# A nanobody against a helical face of a TetR regulator

The surface that this nanobody covered in the models was a helical face of a TetR family transcriptional regulator from Clostridioides. It ran from a hydrophobic patch of leucine and phenylalanine, through a polar band of serine, asparagine and glutamine, to a region where aromatic rings lay among acidic side chains and a lysine. All the structures and binding effects described here came from computation, and none was measured.

Target sequence: MIKMAKSFTEIEKDNIRKRLISECEINWSKYGYKKTNIDELCSKSGIAKGSFYTFFDSKEKLFFEVLNGIQNRLISSVDEILSNMPPKEGFAKSLKMLYRLYDKNPFLYSPNNPDFISLINKLPQDMFLQLESNNIQSFYDLIERHNLKLKIEKEKVFGVCNALLSSLLVKENIEYNYIEVFDFMVDNLVEHILE

Starting nanobody: QVQLVESGGGLVQAGGSLRLSCAASGFTSRILIMAWFRRAPGKEREFVAAILVYNNRTFYTDSVKGRFTISRDHAKNTVSLQMNSLRPEDTAVYYCAAYVYELDKTTSSEYWGQGTRVTVSA

In silico complex, binder last:
């Protein structure tokens, strides 16, 4: 069967899907997953109530696409940094940027938040596995794409970076300026992982 | 040329045990996650268990926790599912899946085996 060429109606559907994703991210950042209302997203996106399921099978599948979009934008930001700086400086700046972004925008990094856990529990597990694999995929691809020369295994680097970023979850327990503590750890880390 | 081959399925009495194996071959790219899914007659495919290759962290669907154990043998490039205390509800075709690194892509690739049948009689 020959796949039908994109029509004017198909272009409109693509634009509506993009608007739903954008409005969902905005709503999520302000109110969270549980308080994100499909009917309100439709209204803000210029489509009738009940039309949502023409575009997405579920609210959770929309959130899956939002998560993928966020990840892609973060990777693009890291790519730009790494392309414009020496490797050690770029890698350190990338981690510092992510830490500050998560600190300012908690919805982006809330592994222990009950609202986020509710979203993950309602996702089909194959989508959850895809999110996990994409996270790992993006990190390994950045290493290869920028020819980063690692002193240790990339799997260990991934684990250490994640451990450092997770310190944000306990920032109130850090007896000093937690941003300065993080920056110090990252500056020392890059000397031990990059040539 | 990438291939996942399941083995170890069969007929077993309720309360019995089976060990499924999945051999991965032809992978020149890095495997990120290995998983087991199952499809019971007339039902959609459902998640059973997964293992993250880089740190061996495991995940299980609630109905199999404590009864099933996923494990990986890197030297043999295999993943196994030890299934204990089997119930008639575990009757299904069991599929091995791999999420594989793809250079210069935003998403990993999914590969699936052809499945192995498990039948648990009352």
């Amino acid at each position: 069967m020959i796949k039908m060429a994109k029509s004017f109606t198909e272009i409109e559907k693509d634009n509506i899907r993009k608007r739903l994703i954008s409005e969902c991210e905005i709503n999520w950042s302000k109110y969270g997953y549980k308080k994100t209302n499909i009917d309100e997203l439709c209204s803000k996106s210029g489509i009738a109530k009940g039309s949502f399921y023409t575009f997405f099978d579920s609210k959770e599948k929309l959130f899956f696409e939002v998560l993928n979009g966020i990840q892609n934008r973060l990777i693009s930001s890291v790519d730009e940094i790494l392309s414009n700086m020496p490797p050690k400086e770029g890698f350190a700046k990338s981690l510092k940027m992510l830490y500050r972004l998560y600190d300012k925008n908690p919805f982006l990094y809330s592994p222990n938040n009950p609202d986020f856990i509710s979203l993950i529990n309602k996702l089909p597990q194959d989508m959850f596995l895809q999110l996990e694999s994409n996270n790992i995929q993006s990190f390994y691809d950045l290493i290869e794409r920028h020819n980063l020369k690692l002193k240790i295994e990339k799997e260990k680097v991934f684990g250490v970076c994640n451990a450092l970023l997770s310190s944000l979850l306990v920032k109130e327990n850090i007896e000093y300026n937690y941003i300065e503590v993080f920056d110090f750890m990252v500056d020392n880390l890059v000397e031990h992982i990059l040539e | 040329q990438v291939q996942l081959v399941e083995s170890g399925g069969g007929l077993v009495q309720a309360g019995g045990s089976l060990r499924l194996s999945c051999a991965a071959s032809g992978f020149t790219s890095r495997i990120l996650i290995m998983a087991w899914f199952r499809r019971a007659p007339g039902k959609e495919r459902e998640f059973v268990a997964a293992i993250l290759v880089y740190n061996n962290r495991t995940f299980y669907t609630d109905s199999v926790k404590g009864r099933f154990t996923i494990s990986r043998d890197h030297a043999k490039n295999t993943v196994s599912l030890q299934m204990n205390s089997l119930r008639p509800e575990d009757t299904a075709v069991y599929y091995c899946a791999a999420y594989v690194y793809e250079l210069d892509k935003t998403t990993s690739s999914e590969y699936w085996g052809q499945g192995t049948r498990v039948t648990v009689s009352a």

Residues were numbered sequentially along each chain, without an antibody numbering scheme. Each round made one change to the parent sequence, meaning the best design up to that point, and was judged against it.

## CDR3 along the target helix

Round 1 tried Y101R in CDR3, the binder's third binding loop, and predicted affinity fell sharply. The binder's Tyr101 had rested against the target's Gln137, Tyr140 and Asp141. An arginine beside an aspartate might have seemed a natural match, but the variant could not be placed reliably on the target, leaving no contacts to explain the loss.

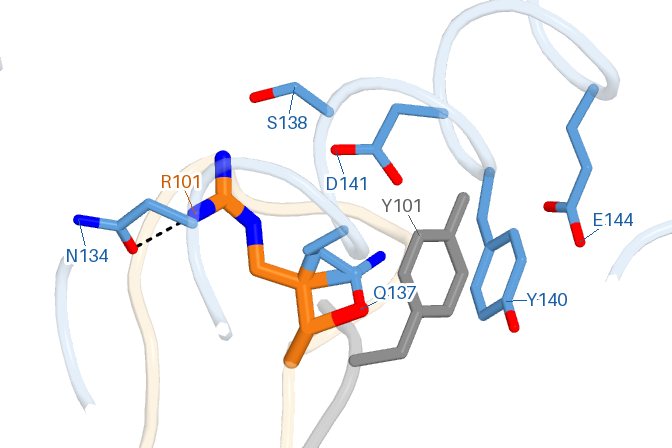
Y101R, with the old side chain in gray, the new one in orange, and target residues including Gln137, Tyr140, Asp141 and Glu144 in blue. Here and below, any dashes link polar atoms that lie close in one sampled model; the text goes by what most predictions agree on, which may be fewer bonds.

In round 2, Y99F was computed to be unfavorable. Phenylalanine touched the same target residues as the tyrosine, namely Leu129, Gln130 and Ser133, and the binder's Ile33 even gained a contact with Leu129. The hydroxyl may have suited these partly polar surroundings, although the contacts themselves showed no reason for the decline.

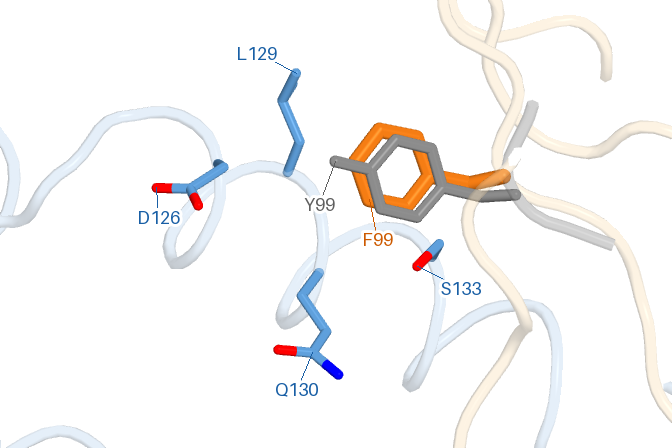
Y99F beside the target's Leu129, Gln130 and Ser133.

With S108T in round 3, the modelled interaction got much weaker. The binder's Ser108 had hydrogen bonded to the target's Gln130 and Ser133, with a backbone hydrogen bond to Asn134 as well. Threonine kept the hydroxyl and added a methyl group, which perhaps crowded this site, but there was no dependable model of the complex in which to check.

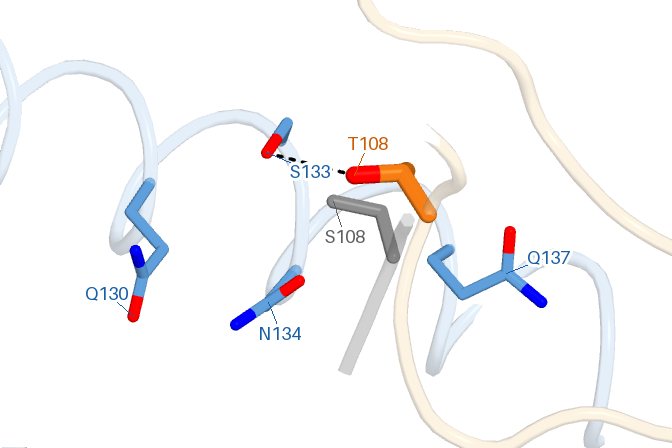
S108T among the target's Gln130, Ser133, Asn134 and Gln137.

Round 4 introduced Y101K, and predicted affinity dropped steeply. A flexible, positively charged chain replaced the ring that had lain against the target's Gln137, Tyr140 and Asp141, and no convincing binding arrangement emerged. In this parent sequence, a positive charge near the target's acids was apparently not enough to replace tyrosine.

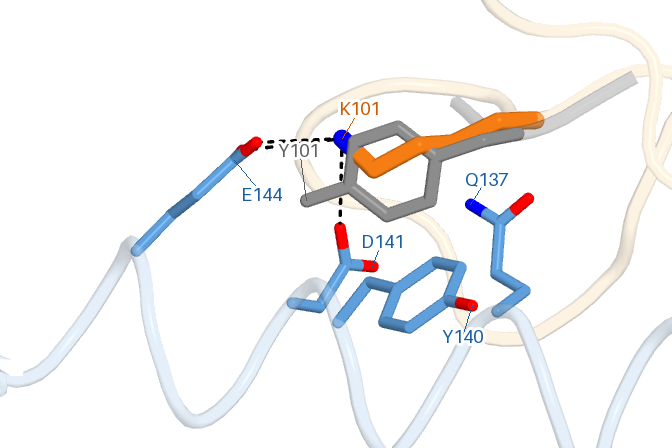
Y101K near the target's Gln137, Tyr140, Asp141 and Glu144.

Y99A, in round 5, was computed to be strongly unfavorable. Alanine removed the ring that had covered the target's Leu129, Gln130 and Ser133, and the binder's placement became uncertain. Set beside the milder loss with phenylalanine, this suggested that the ring did much of the work at position 99 and the hydroxyl added to it.

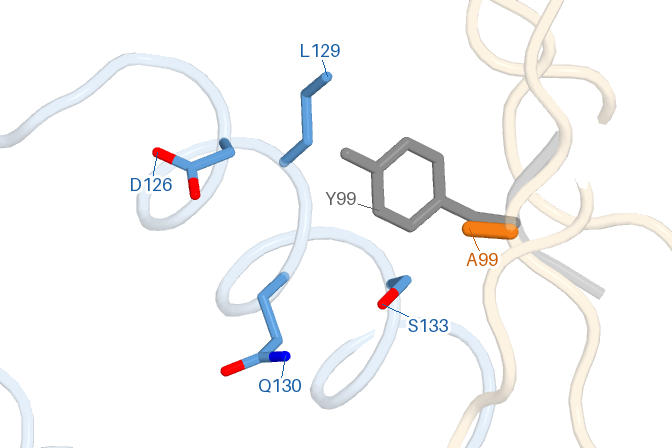
Y99A facing the target's Leu129, Gln130 and Ser133.

## Side-chain packing across the three loops

Round 6 moved to CDR1 with I33Y, which made the modelled interaction far weaker. The binder's Ile33 had sat against the target's Glu132 and Ser133. The variant had no reliable bound structure, so it remained an inference that the longer, rigid tyrosine was too large for that space.

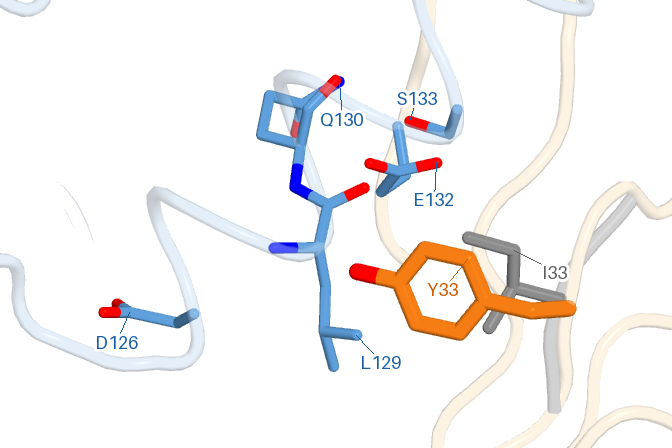
I33Y laid onto the earlier design's pose, near the target's Leu129, Glu132 and Ser133.

Predicted affinity fell a long way with Y101F in round 7. Only the hydroxyl was removed from the side chain next to the target's Gln137, Tyr140 and Asp141, yet the complex could no longer be modelled with confidence. A polar tip probably mattered beside this acidic part of the target.

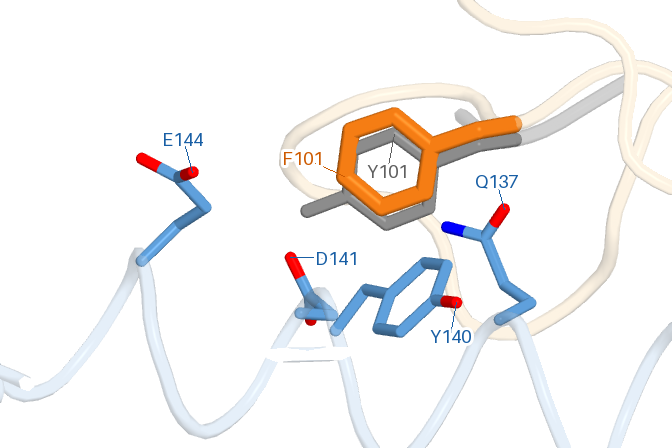
Y101F alongside the target's Gln137, Tyr140, Asp141 and Glu144.

Round 8 tested Y54Q in CDR2, and the change was computed to be highly unfavorable. The binder's Tyr54 had nestled against the target's Ile136, Glu155 and Phe158, whereas the glutamine variant found no well-defined position. Glutamine presumably lacked the broad, flat surface needed to cover the isoleucine and phenylalanine. The starting design was still the parent sequence.

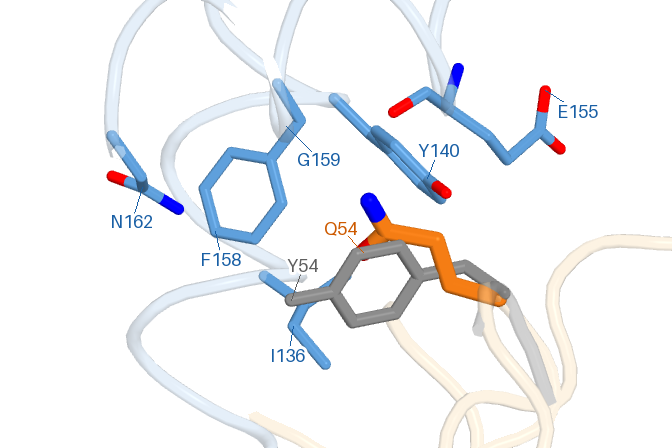
Y54Q superimposed on the earlier design's pose, by the target's Ile136, Glu155 and Phe158.

## CDR1 and a pair of opposite charges

In round 9, R30D reversed a charge in CDR1, and predicted affinity rose. The binder's Arg30 had formed a salt bridge with the target's Glu155 while lying close to the positive Lys154. Aspartate swapped these relationships, pairing with Lys154 and lying close to the negative Glu155, and it kept the contact with the target's Tyr140.

Each residue therefore faced both attraction and repulsion, and the contacts alone did not say why aspartate was preferred. The shorter side chain may have struck a better balance between them. R30D was carried forward in the parent sequence.

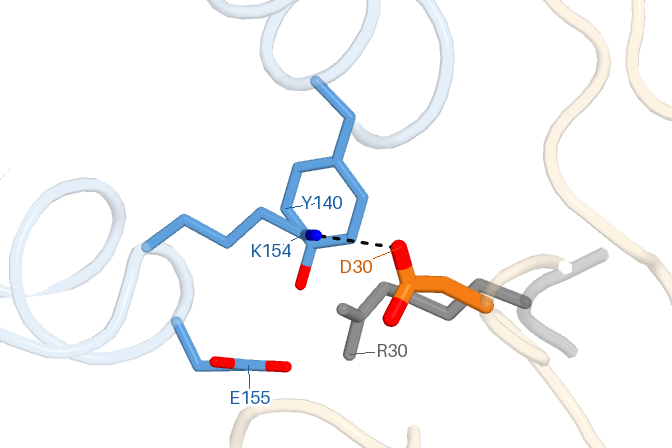
R30D next to the target's Tyr140, Lys154 and Glu155.

## The polar band and the patch beneath CDR2

Round 10 repeated S108T on the new parent sequence, and the modelled interaction got weaker. Here the binder's Ser108 had hydrogen bonded to the target's Ser133. Threonine touched Ser133 and Gln137 but made no such bond, suggesting that its methyl group kept the hydroxyl from lining up. Serine was thus preferred in both backgrounds.

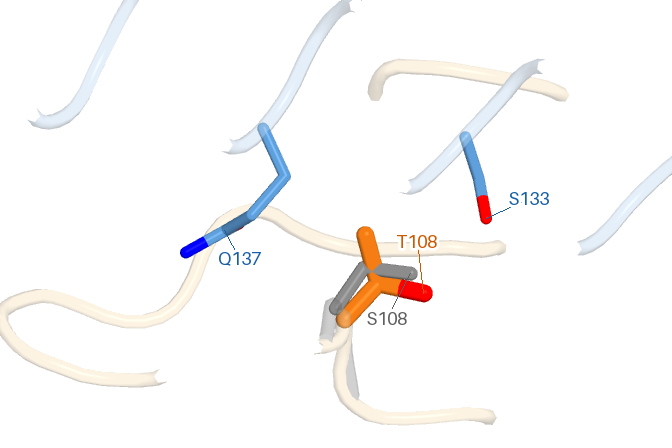
S108T with the target's Ser133 and Gln137.

Y54L followed in round 11, with a large fall in predicted affinity. In this parent sequence, Tyr54 had reached the target's Ile136, Glu155, Phe158 and Gly159, while leucine retained only Glu155 and Phe158. The binder's Asp30 was no longer close to the like charge of Glu155, but any relief did not compensate. Hydrophobic character alone seemed insufficient without the reach of the ring.

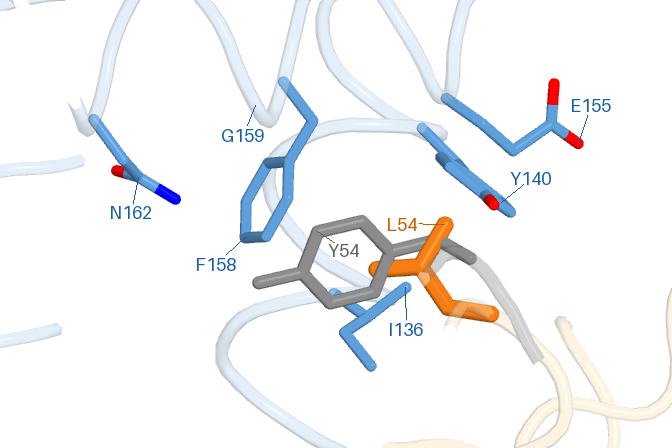
Y54L against the target's Ile136, Glu155, Phe158 and Gly159.

Round 12 made the CDR3 change T107Y, and predicted affinity was essentially unchanged. Tyrosine leaned on the target's Asn134, just as threonine had. The position evidently had room for a much larger side chain, but the extra bulk found no new partner, and the parent sequence kept Thr107.

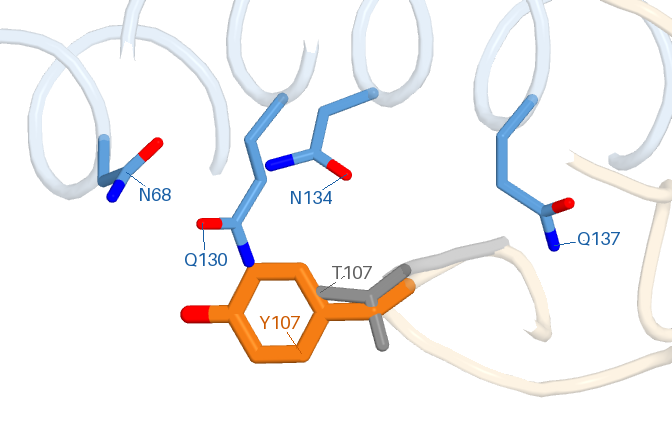
T107Y near the target's Gln130, Asn134 and Gln137.

In round 13, Y54V was computed to be very unfavorable. No trustworthy complex was obtained once valine replaced the ring that had spanned the target's Ile136, Glu155, Phe158 and Gly159. Being shorter even than leucine, valine was probably unable to cover that patch.

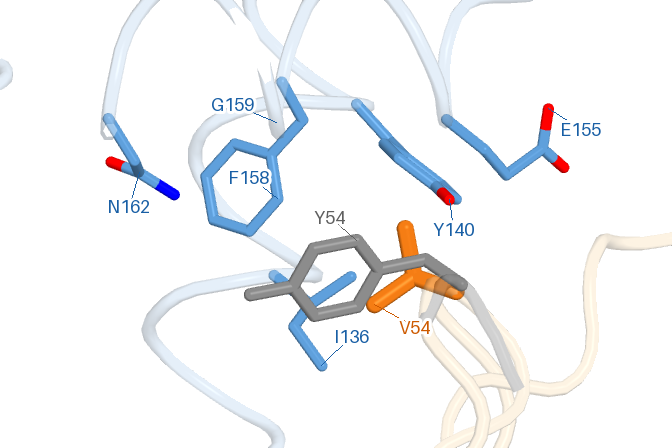
Y54V laid onto the earlier design's pose, with the target's Ile136, Glu155, Phe158 and Gly159.

## The loops around the target's Tyr140

Round 14 brought Y101P, and the modelled interaction weakened greatly. In the parent sequence, Tyr101 had contacted the target's Gln137, Tyr140, Asp141 and Glu144, and had hydrogen bonded to Asp141. Proline offered neither that reach nor a hydrogen bond donor, and it may also have distorted CDR3. The variant's position on the target was too uncertain to separate these explanations.

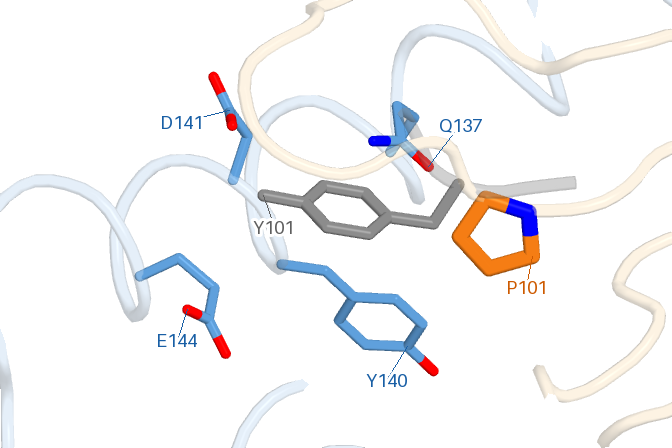
Y101P beside the target's Gln137, Tyr140, Asp141 and Glu144.

Round 15 returned to Y101R, now with Asp30 in the binder, and the change was computed to be favorable. Arginine preserved the packing against the target's Gln137 and Tyr140 and formed salt bridges with Asp141 and Glu144. Elsewhere, the binder's Leu32 gained contact with the target's Ser133, and its Tyr99 and Thr107 with Gln130. The binder's Asp104 lost a backbone hydrogen bond to Asp141 but also escaped that residue's like charge. Y101R joined R30D in the parent sequence.

The same change had sharply lowered predicted affinity in round 1, and the two backgrounds differed only at position 30. Binder positions 30 and 101 both touched the target's Tyr140, so arginines at both may have concentrated too much positive charge in one place. Whatever the mechanism, the value of Arg101 depended on the earlier change.

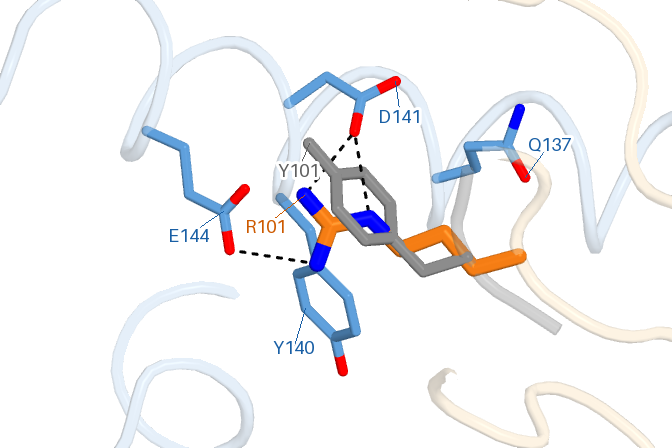
Y101R among the target's Gln137, Tyr140, Asp141 and Glu144.

Y54V was tried again in round 16, and predicted affinity fell heavily. Tyrosine had lain on the target's Ile136, Glu155 and Phe158, but the variant bound in a different modelled orientation, with valine against Ile136, Gln137 and Tyr140. The shift supported the idea that Tyr54 helped to anchor CDR2 over the target's Phe158.

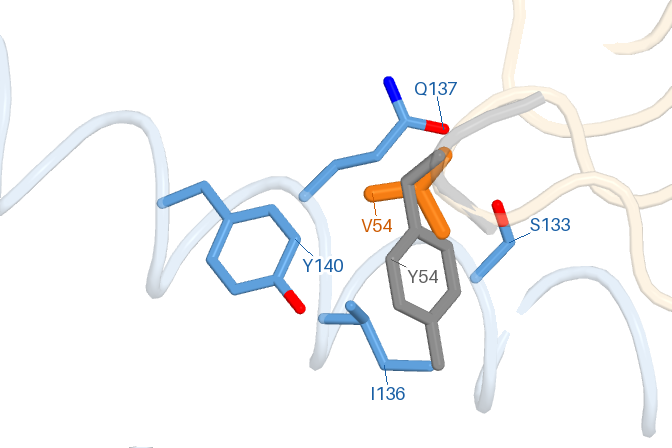
Y54V with the old binder laid onto the new pose, near the target's Ile136, Gln137 and Tyr140.

With R101F in round 17, the modelled interaction became weaker. Phenylalanine still touched the target's Gln137, Tyr140, Asp141 and Glu144, but could not form salt bridges. The binder's Leu103 picked up contact with Glu144, and its Asp104 regained both the backbone hydrogen bond and the like-charge proximity to Asp141. Meanwhile, the binder's Leu32, Ile33 and Tyr99 lost contact with the target's Ser133, Leu129 and Gln130, respectively. Lost charge pairing was a likely cause of the decline, and Arg101 stayed.

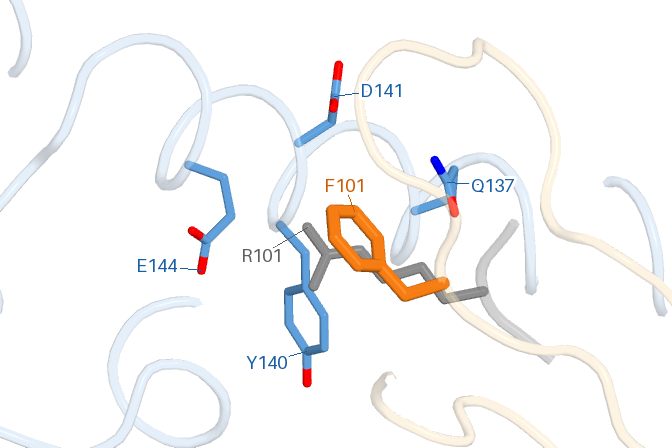
R101F facing the target's Gln137, Tyr140, Asp141 and Glu144.

## The whole interface

The best design overall carried R30D and Y101R. Its predicted affinity was far above that of the starting nanobody, and its interface was modelled with confidence.

Final nanobody: QVQLVESGGGLVQAGGSLRLSCAASGFTSDILIMAWFRRAPGKEREFVAAILVYNNRTFYTDSVKGRFTISRDHAKNTVSLQMNSLRPEDTAVYYCAAYVRELDKTTSSEYWGQGTRVTVSA

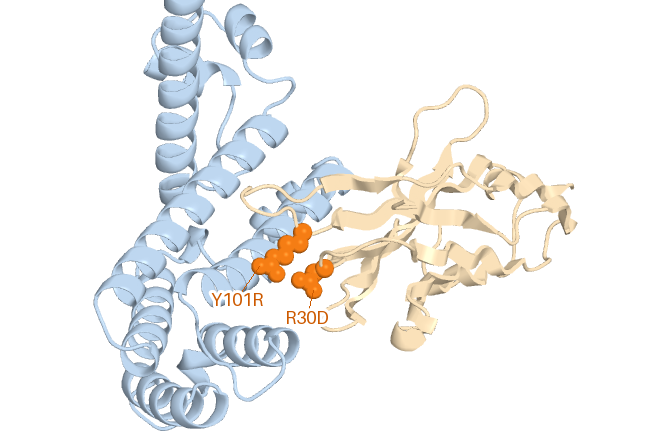
The final complex, with the target in pale blue, the binder in pale orange, and the side chains changed by R30D and Y101R as orange spheres.

At the charged end of this surface, the predictions favored aspartate at binder position 30, paired with the target's Lys154, together with arginine at 101, paired with Asp141 and Glu144. They favored tyrosine at 54 over the target's Ile136 and Phe158, tyrosine at 99 over Leu129, Gln130 and Ser133, and a small, hydrogen-bonding serine at 108. Position 107 accepted a larger side chain without benefit.

Other parts of the modelled interface were never varied. The binder's Phe37, Phe47, Ala50 and Phe59 covered the hydrophobic patch at the target's Phe128 and Leu129, its Leu32 lay against Ile136 and Tyr140, and its Glu102 and Lys105 made backbone hydrogen bonds to Gln137.

The predictions argued against smaller, nonaromatic residues at binder positions 54 and 99, removal of the hydroxyl at 99, tyrosine at 33, threonine at 108, and phenylalanine or proline at 101. They also disfavored a positive residue at 101 while position 30 was still arginine, so the charges around the target's Tyr140 were best chosen together.